The target is a carboxypeptidase regulatory-like domain-containing protein from Anatilimnocola, or possibly one domain of it: MHRSIHSGRLGWFALACISGLAGCSSDVHPVEGLVVWKDNQQPASELAGSLIQFELPDLDMSSRGQIKADGSFQLTTHQQNDGAPLGEHIVLIIEVGRQSINGGSQLAPGKIDTRYASPRTTDLKVTVTPGKNQPQLEVERFKL

The starting design is a 94-residue minibinder: MNIYLQPLSDDRFKLIIFSPDETLSLVEVTLTREELLSFGDMSYEEIIEFLKEKGVDISEYAENGDGENGAVYDKENNRLSLRIDGKVSSTYVQ

Structure prediction before any mutation:
Amino acid sequence: MHRSIHSGRLGWFALACISGLAGCSSDVHPVEGLVVWKDNQQPASELAGSLIQFELPDLDMSSRGQIKADGSFQLTTHQQNDGAPLGEHIVLIIEVGRQSINGGSQLAPGKIDTRYASPRTTDLKVTVTPGKNQPQLEVERFKL
Amino acid sequence: MNIYLQPLSDDRFKLIIFSPDETLSLVEVTLTREELLSFGDMSYEEIIEFLKEKGVDISEYAENGDGENGAVYDKENNRLSLRIDGKVSSTYVQ
Repeated sequence: MHRSIHSGRLGWFALACISGLAGCSSDVHPVEGLVVWKDNQQPASELAGSLIQFELPDLDMSSRGQIKADGSFQLTTHQQNDGAPLGEHIVLIIEVGRQSINGGSQLAPGKIDTRYASPRTTDLKVTVTPGKNQPQLEVERFKL
Repeated sequence: MNIYLQPLSDDRFKLIIFSPDETLSLVEVTLTREELLSFGDMSYEEIIEFLKEKGVDISEYAENGDGENGAVYDKENNRLSLRIDGKVSSTYVQ
């Protein structure tokens, strides 16, 4: 029979066939992350209710989650908690508003550095890869 | 509902209006600073109609519709604050 049982040589044919799918995987991959304070490495529980958003600059796509009381978050793009597309995302955190404890119409000061709220100023980045992604984001506290 | 005010530039802001469940915003709209500040002169119903003209309908997410509305620019802190039906958000502008 066949030198095609030189199937060892078919390594590159098999690689070619396999590689035909390796770069064309599914749109989104799970992202289940944690936000911590840089100064003490504790979960950023003070940010509960705040919006976290992953953006791909080139694709105008957003993946969003809400920071939970334990500092964790899960991202949604198309269906609840399905994750985010592959690639390097910029990360935004938009803080939920709170009334001042001194009452009246004044809002409480923010708790997180303001640079994370705008795509122009955020320095947070996360690379989403195939499979389950569990990034830990270190953030700095509000500074005036 | 929660509101979130995201600065995009000196004069453009994304208003994100979020239902009470854990899913992402149902609604977002980009507004100028002038448009946001105009909410301070509007009733809740006028804000609803303004947003409808922008293609955004928040009427099903209102809790009671009689909460306070307002928008103010705090020049000392460079902070833009927004209140819609008692829900608050702010952002520091620089």

The site spans target strands bearing Leu51, Arg64, Gln66 and Ile94, loops around Gln80 and Leu107, and the stretch from Thr114 to Arg120. The binder meets it mainly with its own strands. All structures here are models, and every gain or loss in binding is computed rather than measured. Each variant is compared with its parent, the best design so far, and replacements are always in the binder.

## Variant 1: position 24

Leu24Gln ranks far worse. This loop leucine has no steady target contact in the parent, yet with glutamine the complex cannot be modelled confidently. No lost contact explains that, though a hydrophobic side chain may be needed to hold the loop in shape.

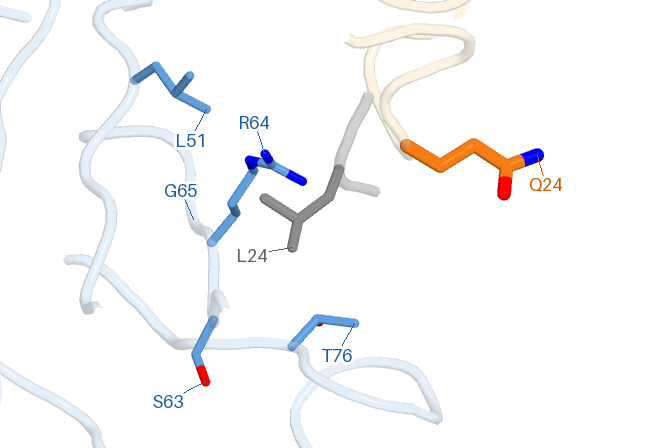
Leu24Gln overlaid on the parent's pose near target Leu51, Arg64 and Thr76, with the old side chain gray, the new one orange and target residues blue. Throughout, dashed lines are the polar contacts of just the one model drawn; the discussion ignores those that don't recur across predictions.

## Variant 2: positions 4, 9 and 16

Tyr4Met/Ser9Tyr/Ile16Thr is computed to be very unfavorable, leaving no reliable pose. In the parent, Tyr4 hydrogen-bonds to the backbone of target Gly49 and lies against Ser50, Leu51, Ile94 and Val96. Binder Ile16 also rests on Leu51, while Ser9 only grazes target Arg120. Methionine lacks the ring and hydroxyl, and threonine is smaller and more polar than isoleucine, so this hydrophobic patch probably loses its cover. No single replacement can be blamed.

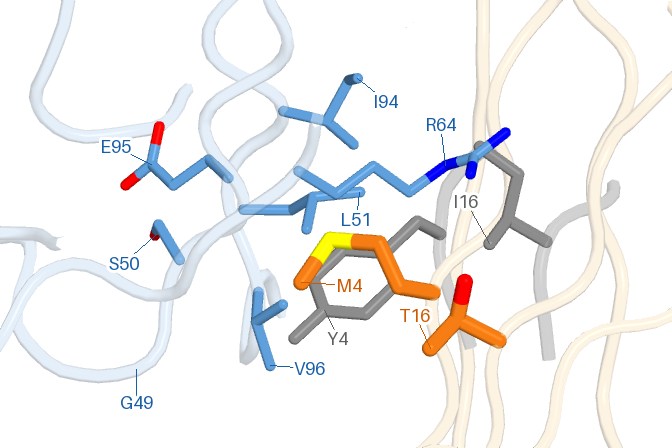
Tyr4Met and Ile16Thr beside target Gly49, Leu51, Ile94 and Val96.

## Variant 3: position 81

Ser81Ala ranks better and becomes the parent. Serine, on the binder's fifth strand, hardly reaches target Leu107, whereas alanine packs against it. A methyl group plausibly suits that leucine better than a hydroxyl does. The improvement comes even though binder Val88 loses touch with target Gly97.

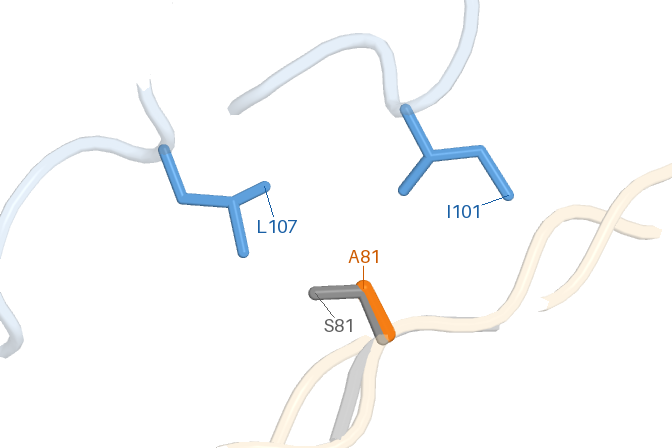
Ser81Ala near target Ile101 and Leu107, with the old binder overlaid on the new pose.

## Variant 4: positions 2, 8 and 79

With Asn2Tyr/Leu8Val/Arg79Phe the design ranks far worse, and its placement becomes uncertain. The parent's Arg79 lies along target Leu107 and hydrogen-bonds to the Ala108 backbone, a bond that a phenylalanine side chain cannot make. Valine may also fall short of target Pro119, where Leu8 rests, and tyrosine adds bulk where Asn2 just brushes target Gln66. Any of these could contribute.

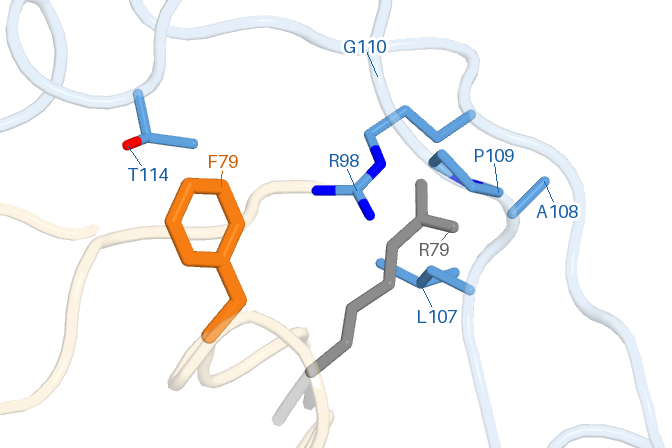
Arg79Phe beside target Arg98, Leu107, Ala108 and Pro109.

## Variant 5: position 68

Glu68Arg is computed to be unfavorable. Neither side chain holds a steady contact from this loop, and binder Val88 actually gains packing on target Gly97 and Ile101. The contacts do not account for the decline, although the charge reversal might matter at a site with several arginines.

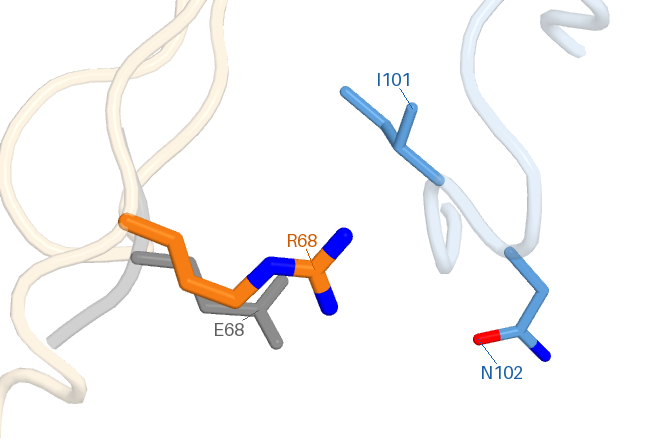
Glu68Arg near target Ile101 and Asn102.

## Variant 6: position 74

Asp74Val ranks far worse. The aspartate, on the fourth strand, has no lasting target contact, and valine adds packing on target Leu107. Elsewhere, however, binder Gln6 loses its hydrogen bond to the target Ala117 backbone, and the Pro7 backbone loses its bond to target Ser118. The new contact seems to come with a shift that loosens the first strand.

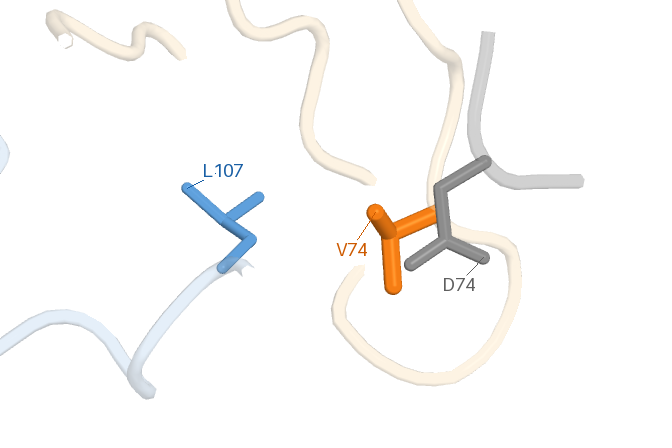
Asp74Val beside target Leu107.

## Variant 7: position 82

Leu82Thr is strongly unfavorable in the calculation. Neither residue engages the target steadily, so the interface offers no explanation. Side chains alternate sides along a strand, and with Ala81 facing the target, Leu82 probably points into the binder's core, which threonine would fill poorly.

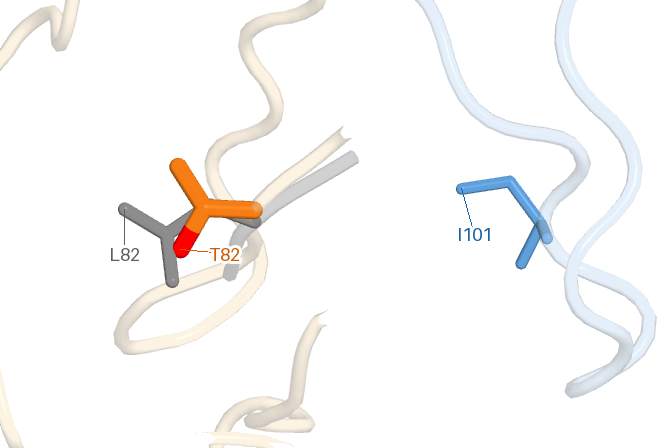
Leu82Thr, with target Ile101 nearby.

## Variant 8: positions 6, 7 and 82

Gln6Asn/Pro7Ile/Leu82Trp ranks far worse and yields no dependable model of the complex. In the parent, Gln6 packs on target Ile94 and bonds to the Ala117 backbone, while Pro7 rests on Ala117 and bonds through its backbone to Ser118. Asparagine shortens the reach, isoleucine removes proline's backbone constraint, and tryptophan may crowd the presumed core at position 82. Their effects cannot be separated.

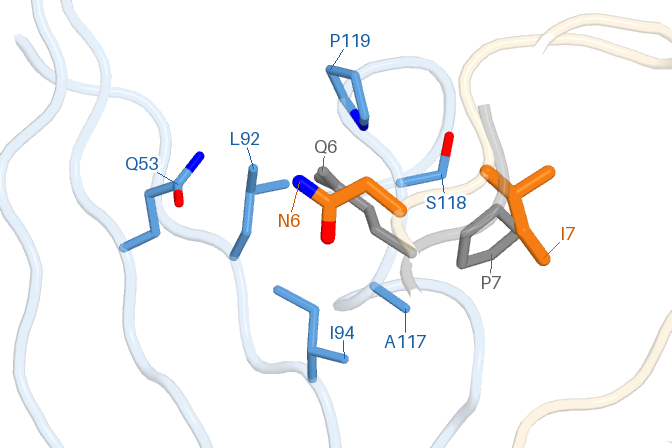
Gln6Asn and Pro7Ile overlaid on the parent's pose near target Ile94, Ala117 and Ser118.

## Variant 9: positions 2, 7 and 88

The calculation finds Asn2Val/Pro7Tyr/Val88Arg very unfavorable, again without a trustworthy pose. Asn2 has little contact to lose, but the proline that meets target Ala117 and Ser118 is gone. Val88, which in this parent lies against target Gln99, becomes a long cation near target Arg98. Repulsion there is plausible, but is not tested alone.

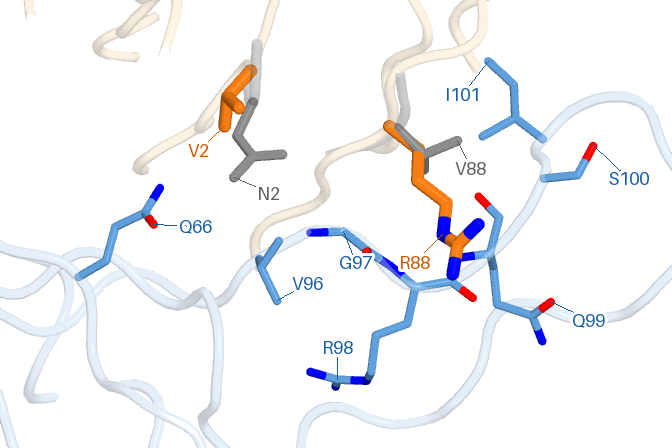
Val88Arg and Asn2Val overlaid on the parent's pose near target Gln66, Arg98 and Gln99.

## Variant 10: position 82

Leu82Gln ranks far worse, and the binder no longer docks convincingly. Leucine has no steady target contact to give up. Since both polar replacements fare badly alone, as does the variant containing the larger tryptophan, the binder's fold probably needs a hydrophobic residue of about leucine's size here.

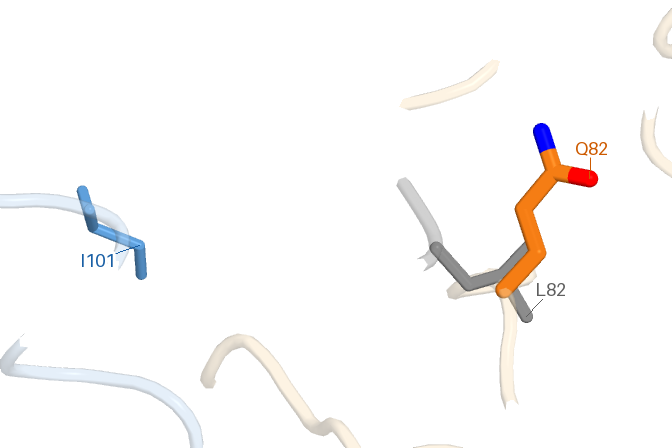
Leu82Gln, with target Ile101 nearby.

## Variant 11: position 10

Asp10Asn is computed to be strongly unfavorable. The loop aspartate only skims target Arg120, and asparagine keeps no steady contact. Binder Gln6 and Pro7 also lose their hydrogen bonds to target Ala117 and Ser118, and Leu8 leaves Pro119. The negative charge may help hold this whole segment in place, by attracting Arg120 or by shaping the loop.

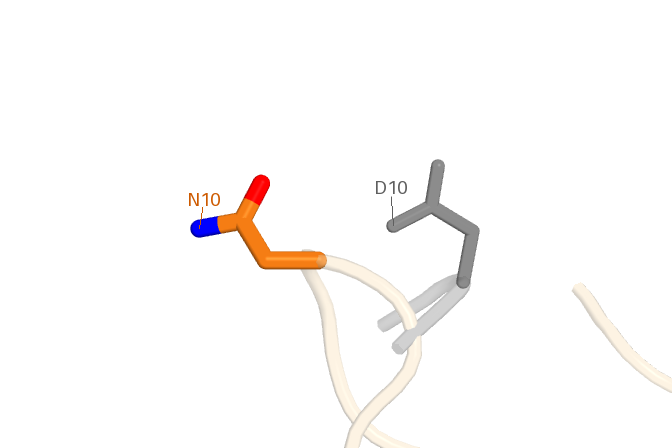
Asp10Asn with the old binder overlaid on the new pose, and no target residue close enough to draw.

## Variant 12: position 23

Thr23Val is computed to be favorable and is carried forward alongside Ala81. Both side chains pack on target Gln79 and Gln80, so exchanging a hydroxyl for a methyl preserves the fit and may make this loop residue easier to bury. Binder Ile16 also gains contact with target Arg64, and Val88 regains target Gly97.

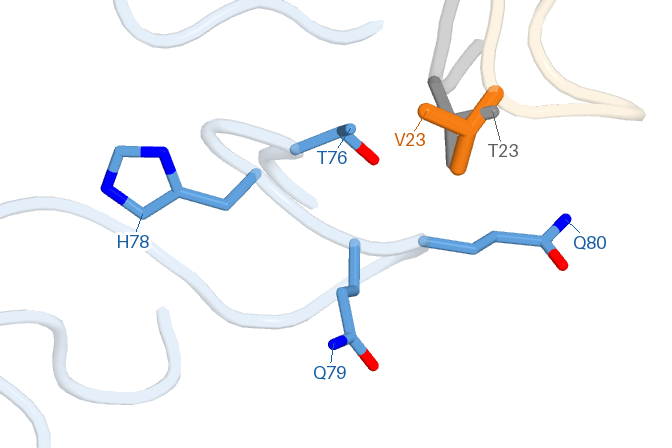
Thr23Val beside target Thr76, His78, Gln79 and Gln80.

## Variant 13: positions 9, 77 and 92

Ser9Glu/Asn77Leu/Tyr92Phe ranks about level with the parent and is not kept. Glu9 turns a glancing contact with target Arg120 into a salt bridge. Leu77 packs on target Leu107, Ala108 and Pro109, where asparagine had no steady hold, and binder Asp74 and Arg79 gain packing on that loop too.

Phe92, lacking the hydroxyl, loses the bond to the target Gly110 backbone and trades Phe142 for Ala117 while staying on Thr114. Binder Tyr4, Pro7 and Leu8 also lose contacts with target Ile94, Ser118 and Pro119, respectively. Gains and losses appear to cancel.

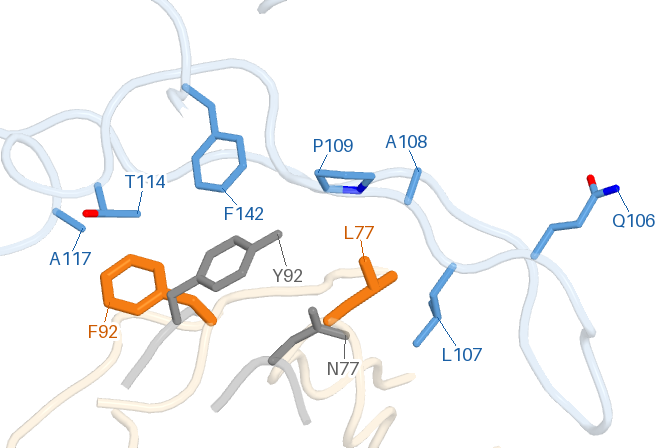
Tyr92Phe and Asn77Leu near target Leu107, Pro109, Thr114 and Phe142.

## Variant 14: positions 2, 18 and 21

Asn2Glu/Phe18Met/Asp21Asn ranks better, making it the new parent. The longer Glu2 hydrogen-bonds to target Gln66, which asparagine scarcely reached. Phe18 covered target Leu51, Arg64, Gly65 and Gln66, whereas the slimmer methionine keeps only Gln66. Position 21 stays marginal, its light contact moving from target Gln80 to Gln66.

The surrounding loop resettles: binder Val23 gains target Arg64 and Gly65, and Leu24 gains Thr76. Meanwhile binder Ile16 leaves Arg64, and Pro20 lets go of Gln66 and Gln80. The new bond and the repacking may both help, but the credit belongs to the set.

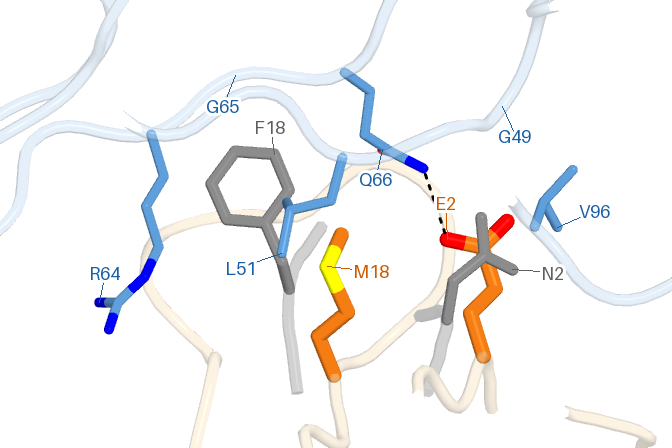
Phe18Met and Asn2Glu near target Leu51, Arg64, Gly65 and Gln66.

## Variant 15: position 79

Arg79Gln ranks worse. Glutamine still lies on target Leu107, but hydrogen-bonds to Arg98 instead of the Ala108 backbone. Binder Val88 loses its packing on Leu107, while Ala81, whose contact had lapsed, recovers it. Arginine's long reach to the backbone seems worth more than the substitute bond.

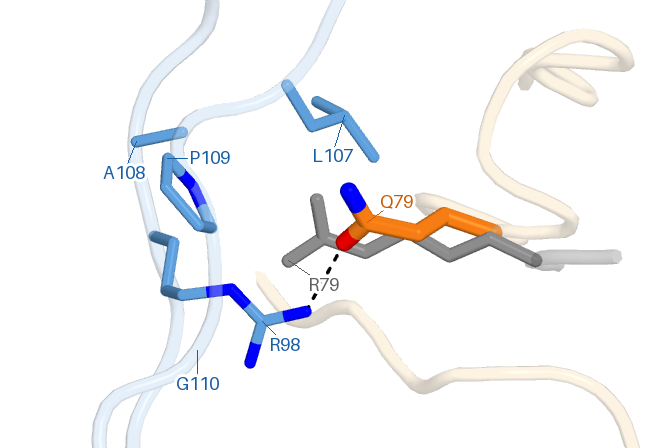
Arg79Gln beside target Arg98, Leu107 and Ala108.

## Variant 16: positions 6, 79 and 92

Gln6Arg/Arg79Lys/Tyr92Ile is computed to be very unfavorable. Arg6 gives up the target Ala117 bond, forms a salt bridge with Glu55, and adds packing on Leu92 and Pro119 while keeping Ile94. Binder Val88 gains a backbone bond to target Gly97 and packing on Arg98.

Yet Lys79 and Ile92 keep none of their predecessors' steady contacts, binder Glu2 releases target Gln66, and Pro7 leaves Ala117 and Ser118. These scattered losses probably outweigh the salt bridge, and positive charge alone appears insufficient at position 79.

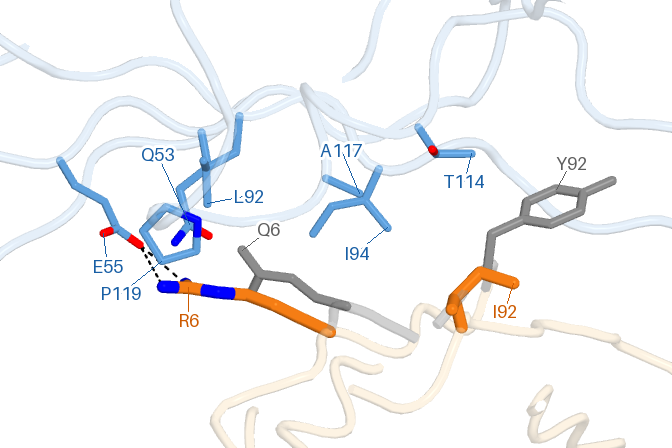
Gln6Arg and Tyr92Ile near target Glu55, Ile94, Thr114 and Ala117.

## The final design

The best design is variant 14, carrying Asn2Glu/Phe18Met/Asp21Asn/Thr23Val/Ser81Ala. It ranks far better than the start, with a confidently predicted interface.

Its sequence is: MEIYLQPLSDDRFKLIIMSPNEVLSLVEVTLTREELLSFGDMSYEEIIEFLKEKGVDISEYAENGDGENGAVYDKENNRLALRIDGKVSSTYVQ

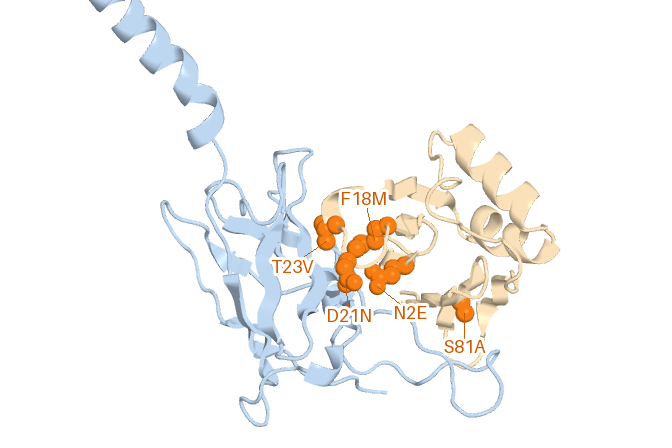
The final complex, with the target pale blue, the binder pale orange and the side chains that differ from the start as orange spheres.

## What this target wants

The predictions favor hydrophobic cover for target Leu51, Ile94 and Val96, supplied by binder Tyr4, Ile16 and Leu26, with a salt bridge from binder Glu28 to target Arg64 alongside. They also favor side chains that can reach the target's backbone: Tyr4 to Gly49, Gln6 to Ala117, Arg79 to Ala108 and Tyr92 to Gly110. Binder Pro7 and Leu8 hold the target's Ala117 to Pro119 segment, apparently helped by an acidic residue at position 10. Much of this rests on modelled contacts and combined replacements.

Small nonpolar side chains are preferred at binder positions 23 and 81, and Glu2, Met18 and Asn21 are favored together near target Gln66. The models argue against polar residues at 24 and 82, against losing the acids at 10, 68 and 74, and against shortening Arg79. New contacts that come at the cost of the bonds to target Ala117 or Ser118 bring no predicted gain here.